Designing a minibinder against a bacterial anti-sigma factor antagonist

The target is the anti-sigma factor antagonist of a Solirubrobacterales bacterium.

Target sequence: MQSNFAVETHITGGVVRLALSGELDLVSTPALERAMDELTPEVELIIIDLRAVEFMDSTGLHGVLRAQQRAHDSSQRFALIRGGDQVQRLFELTGVAEGLTIVDSPGELVEAHGTSWRQAETET

Starting binder sequence: SDDDDGGDAAEAAKERVRELFRRIMRREQRNDLALLERDGPGAFPAILRVYDDYRRQYDAQLAAI

Modelled complex:
Amino acid sequence: MQSNFAVETHITGGVVRLALSGELDLVSTPALERAMDELTPEVELIIIDLRAVEFMDSTGLHGVLRAQQRAHDSSQRFALIRGGDQVQRLFELTGVAEGLTIVDSPGELVEAHGTSWRQAETET
Amino acid sequence: SDDDDGGDAAEAAKERVRELFRRIMRREQRNDLALLERDGPGAFPAILRVYDDYRRQYDAQLAAI
């Protein structure tokens, strides 16, 4: 039915990608928090992959922002893979994208030489 | 006995609460998007405060089951 939110954890070295699918909202946000709780301090980069998220509301967005804060509190880097139009509109209307690293694909983060954020950062 | 034949009944009751709140949040999200379009990003903190109230209600209803 509709309650099929899921988090799939993909680990490669010090990089963890949490692939979210379904609806990220009041009901499902705890599952994201549990996945964050299970990560070890050895993780250097946490990627929240929003590509399969079908719906996100303000509660879901707040959960993403809390995950970012938790990562930063643990000295871990944090990035998102851009979701679909519904998700993007929410980021745009709330203005929170300025404080987030958002990329189009995981390859941009693996190749991170400072070149993937043309609009937000100085390139080298 | 403490077992609870209520295991399945309790889970069904929790699912009804989950479905109720999904419906509420979907309706509130439409209102929130309209507010953000009208007033801009500055409306977001107030939206989050309203959702804190819904979070408390939701958690309390689940805990009562």

All structures and binding effects described here are computed predictions, not laboratory measurements.

The first design makes the substitution F44→V in the binder's second helix, where phenylalanine rests against the target's L61, T94 and V96. The change is predicted to weaken binding, so the starting sequence remains the current lead. Valine reaches only T94 and is probably too small to cover this largely nonpolar patch.

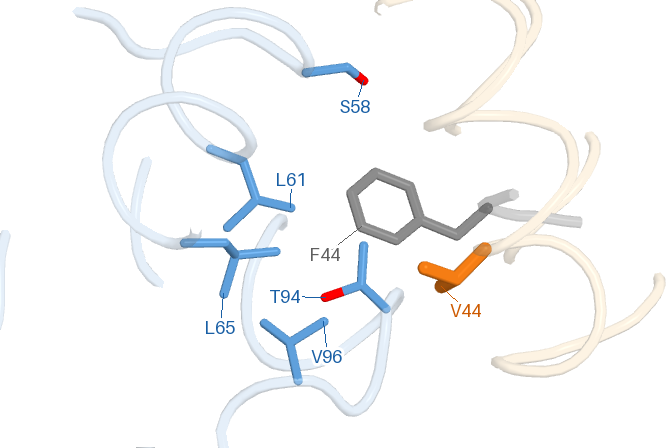
F44→V near target L61, T94 and V96, with the old side chain in gray, the new one in orange and target residues in blue. Throughout, dashed lines are the polar contacts of just the one model drawn; a bond that most other predictions lack is treated as absent in the text.

R55→F, farther along that helix, replaces an arginine that touches target L26 and lies near the like charge of target R66. The calculation disfavors it. Phenylalanine keeps the L26 contact and removes the repulsion, so the contacts offer no clear explanation, though the site may prefer a polar side chain.

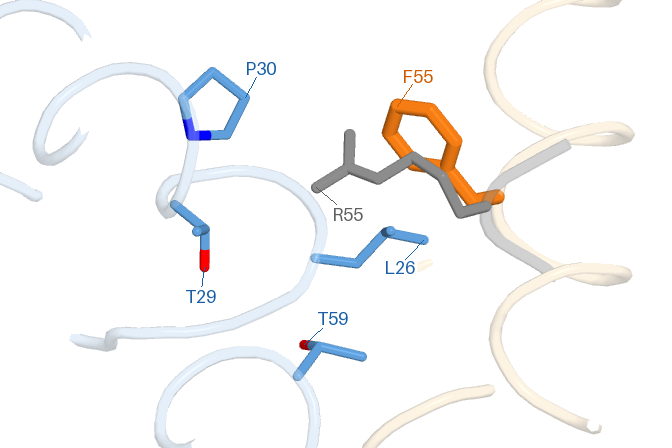
R55→F beside target L26, T29, P30 and T59.

In the first helix, Q29→H changes a glutamine that lies against target D57 and hydrogen bonds to the backbone and side chain of target S58. This design scores above the start and becomes the current lead. Histidine keeps D57, adds target F55 and L90, and hydrogen bonds to target Q86 in place of S58, while binder L33 picks up target L93. The ring likely suits this spot by offering both a flat packing surface and polar nitrogens.

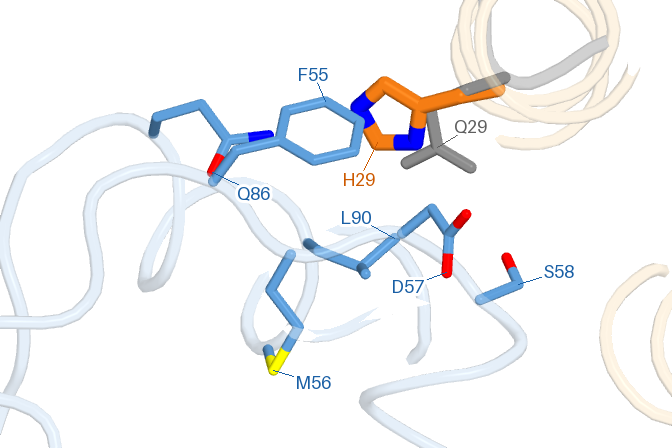
Q29→H among target F55, D57, S58, Q86 and L90.

With H29 carried forward, the next design is E19→Q + L20→F + Y54→L. Binder E19 and L20 have no lasting contact with the target, and Y54 only grazes target L26. The combination is inferior by the score. The new residues are just as peripheral, so the contacts do not account for the drop.

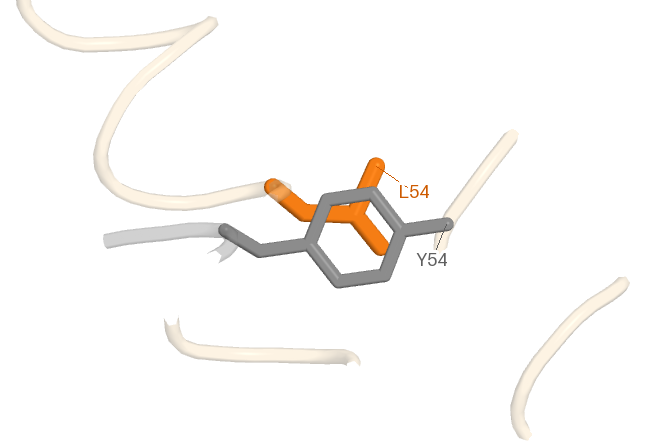
Y54→L, with no target residue near enough to be drawn.

R26→K + D32→Q + P41→L alters an arginine that forms a salt bridge with target E23 and leans on F55, an aspartate that brushes target S58, and a proline against target T94. The set is predicted to weaken binding greatly. Lysine and leucine keep the old partners and glutamine gains a hydrogen bond to S58, but binder L33 loses target L93 and binder F44 loses target V96. Replacing a rigid proline early in the second helix may shift the packing, although no substitution is tested alone.

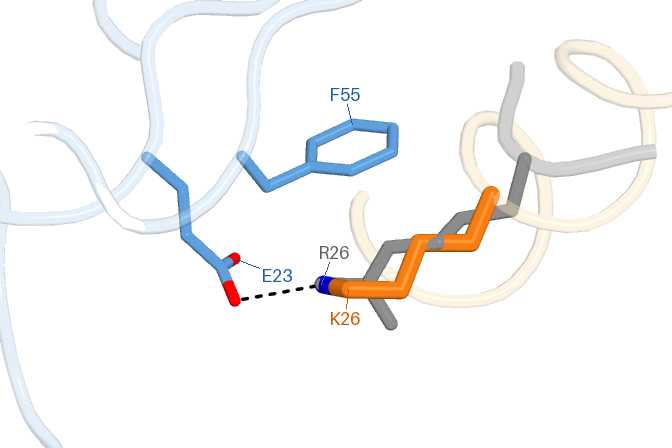
R26→K next to target E23 and F55.

R55→Q puts a neutral, polar residue in place of the arginine near target L26 and R66. It is predicted to be harmless but brings no gain, and the current lead keeps arginine. Glutamine still touches L26 without the charge repulsion, which suggests that charge here matters little in this lead.

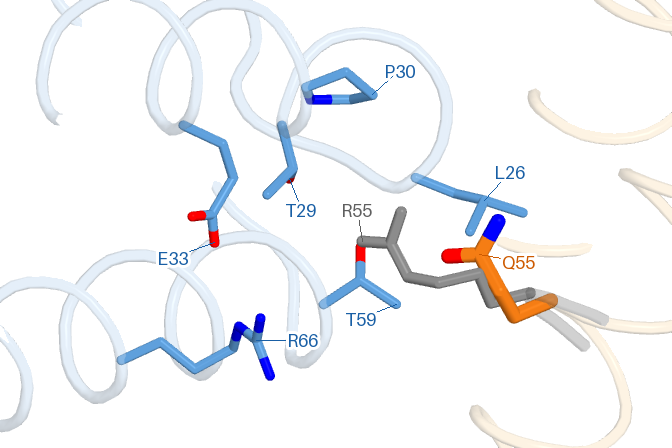
R55→Q with nearby target residues, including L26, P30 and R66.

Y51→F + R55→Q + Y58→L works along the second helix, where Y51 meets target T59, R55 meets target L26, and Y58 covers target L26 and V27. The result scores far below the current lead. The binder can no longer be placed reliably on the target, leaving no contacts to interpret. Since R55→Q is tolerated alone, suspicion falls on the tyrosine replacements or on the combination.

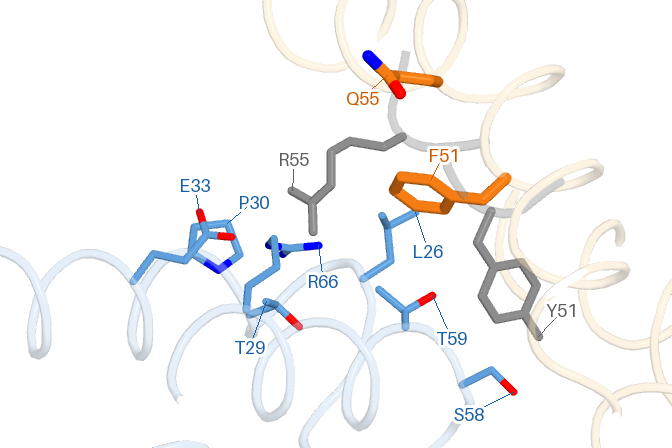
Y51→F and R55→Q laid onto the earlier design's pose, near target L26, T59 and R66.

I47→T makes a second-helix residue that only skims target S58 smaller and more polar. The substitution is predicted to be harmful. Threonine skims S58 too, but binder H29 loses target L90 and binder L33 loses target L93. Isoleucine may therefore help indirectly, by holding other interface residues in position.

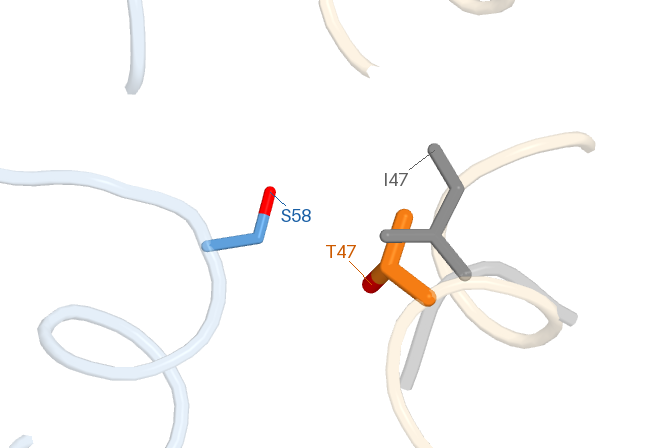
I47→T beside target S58.

In F21→L + L36→M + R55→S, the original phenylalanine and arginine both touch target L26, and the leucine sits against target L93 and T94. The calculation strongly disfavors this design. Those contacts survive, and binder L21 and F44 add target V27 and S58 respectively, though binder Y58 loses V27. Smaller side chains may enclose L26 less well, but the contacts do little to explain so large a drop.

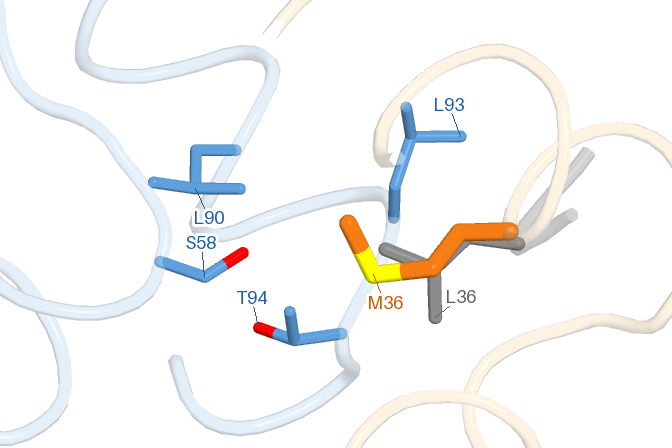
L36→M near target S58, L90, L93 and T94.

H29→Q + D32→N + F44→V changes the histidine that meets target F55, D57, Q86 and L90, the aspartate at the edge of target S58, and the phenylalanine against target L61, L65, T94 and V96. By the score it is far inferior. Glutamine recovers its S58 hydrogen bonds but gives up Q86 and L90, asparagine stays marginal, and valine again reaches only T94. Binder L33 also loses target L93. The result fits the earlier single substitutions, which favor rings at both 29 and 44.

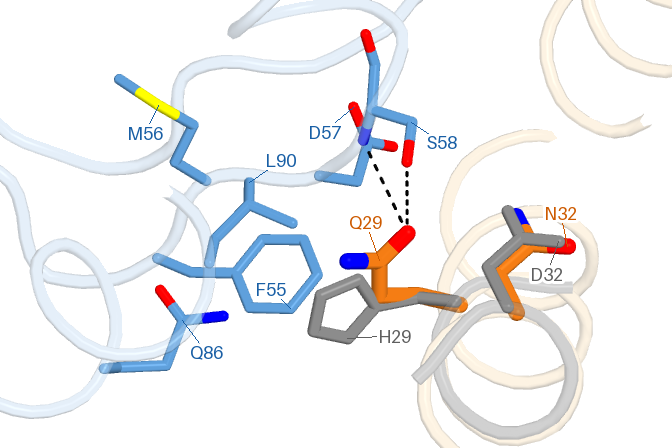
H29→Q and D32→N among target F55, D57, S58, Q86 and L90.

R26→Y swaps an aromatic ring for the first-helix arginine that pairs with target E23 and touches F55. It scores below the current lead. Tyrosine keeps F55 but cannot form the salt bridge, which is the likely cost, and binder L33 slips off target L93.

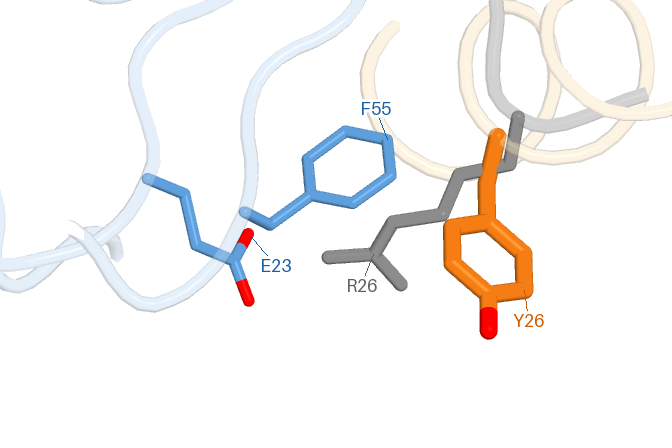
R26→Y next to target E23 and F55.

F44→W + Y51→A + Y58→L enlarges the ring facing target L61, L65, T94 and V96, while shrinking the tyrosine on target T59 and the one on target L26 and V27. This design is predicted to strengthen binding greatly, and all three substitutions join H29 in the current lead.

Tryptophan keeps the whole patch and adds target S58. Alanine only grazes target L26, S58 and T59, and leucine retains L26. Binder R55, no longer close to target R66, now touches target P30 and hydrogen bonds to the L26 backbone. Plausibly the larger ring fills the patch better while alanine makes room for the helix to settle, but the credit cannot be divided among the three.

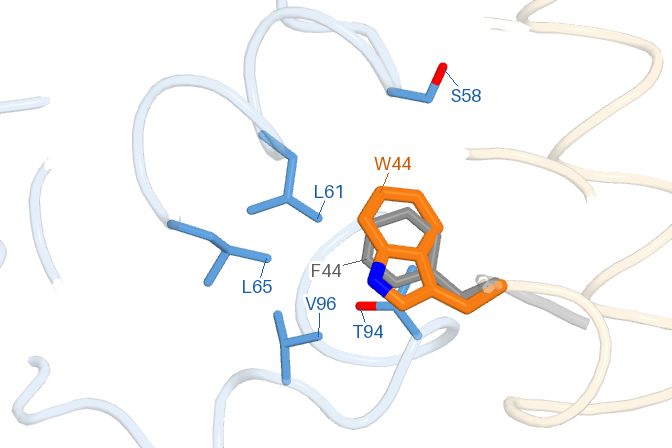
F44→W against target S58, L61, L65, T94 and V96.

R22→Y replaces a first-helix arginine that lies against target V27. The substitution is predicted to be very harmful. No dependable bound arrangement emerges, so the cause is uncertain, though a stiff ring may not fit where a flexible chain does.

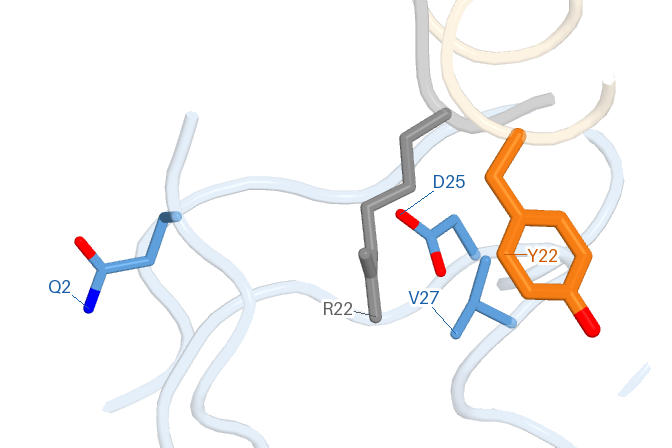
R22→Y near target Q2, D25 and V27.

L48→A + R55→K + L58→I changes the leucines on target H62 and L26, along with the arginine that, in the current lead, touches target L26 and P30 and hydrogen bonds to T29 and the L26 backbone. The design falls far below the current lead in the calculation. Its position on the target is too uncertain to read. Trimming the packing and removing arginine's hydrogen bonding group together may leave the second helix poorly anchored.

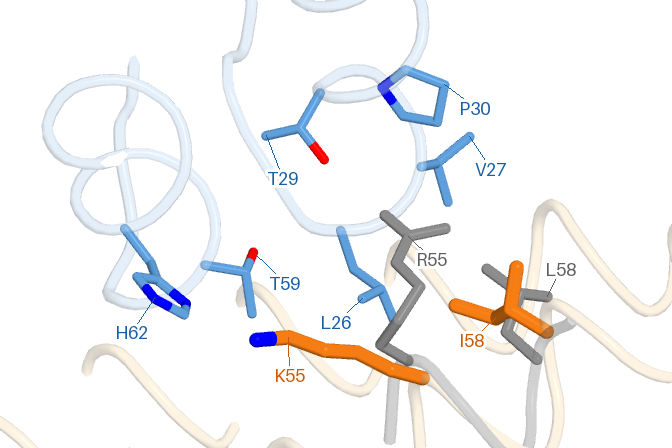
R55→K and L58→I laid onto the earlier design's pose, near target L26, V27, T29 and P30.

R18→M + R26→Q + R55→K replaces three arginines: one on target V27, one on target E23 and F55, and one on target L26, T29 and P30. Binding is predicted to weaken. Methionine keeps V27, but glutamine makes no persistent contact and lysine retains only packing against L26. The lost salt bridge and hydrogen bonds are both plausible causes.

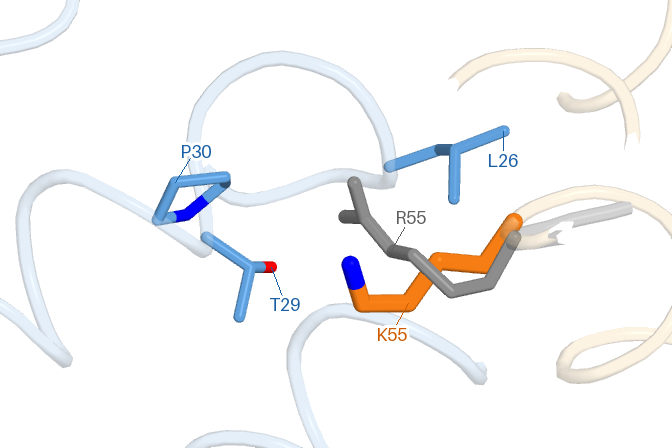
R55→K beside target L26, T29 and P30.

R55→D shortens the arginine that hydrogen bonds to target T29 and the L26 backbone, and reverses its charge. It is disfavored by the calculation. Aspartate still touches L26 but loses those bonds and the contact with target P30. In this lead, arginine's reach and hydrogen bond donors seem to matter.

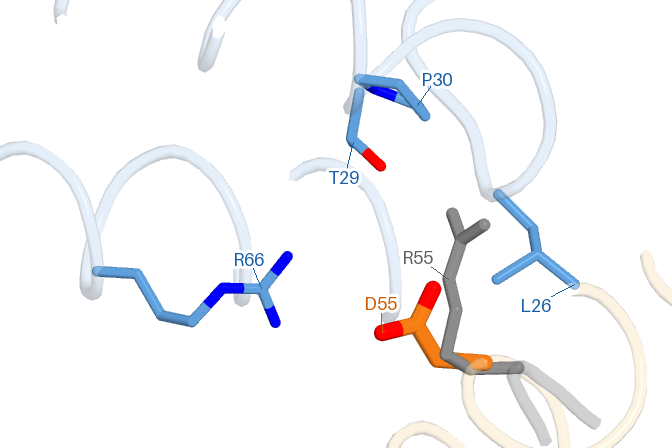
R55→D with target L26, T29, P30 and R66.

The best design overall carries Q29→H + F44→W + Y51→A + Y58→L. It scores far above the start, and its interface is predicted with confidence.

Final binder sequence: SDDDDGGDAAEAAKERVRELFRRIMRREHRNDLALLERDGPGAWPAILRVADDYRRQLDAQLAAI

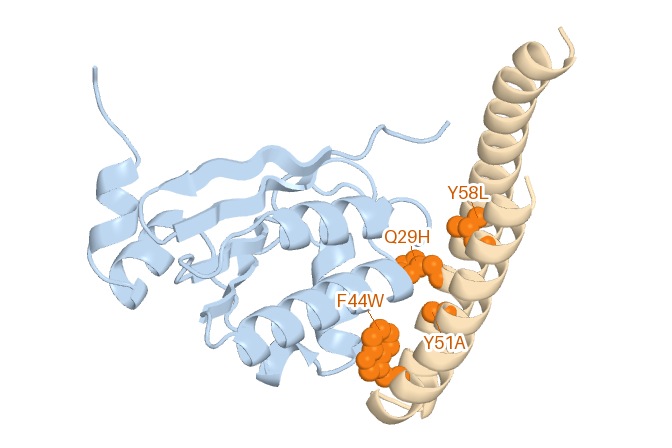
The final complex, with the target in pale blue, the binder in pale orange and side chains that differ from the start as orange spheres.

Against this target, the predictions favor a large aromatic at binder position 44, covering target L61, L65, T94 and V96, and a histidine at 29, lying against target F55 and D57 and hydrogen bonding to Q86. Tryptophan at 44 is favored together with alanine at 51 and leucine at 58, so those three are best kept as a set. Arginine is preferred at 26, for its salt bridge to target E23, and at 55, where it can reach target T29 and the L26 backbone.

Other modelled contacts are not tested singly. Binder F21, M25 and L58 surround target L26, binder L36 and P41 meet target T94, binder L48 rests on target H62, and binder E37 pairs with target R89. The calculation argues against valine at 44, tyrosine at 22 or 26, phenylalanine or aspartate at 55, and threonine at 47, even though that position hardly meets the target.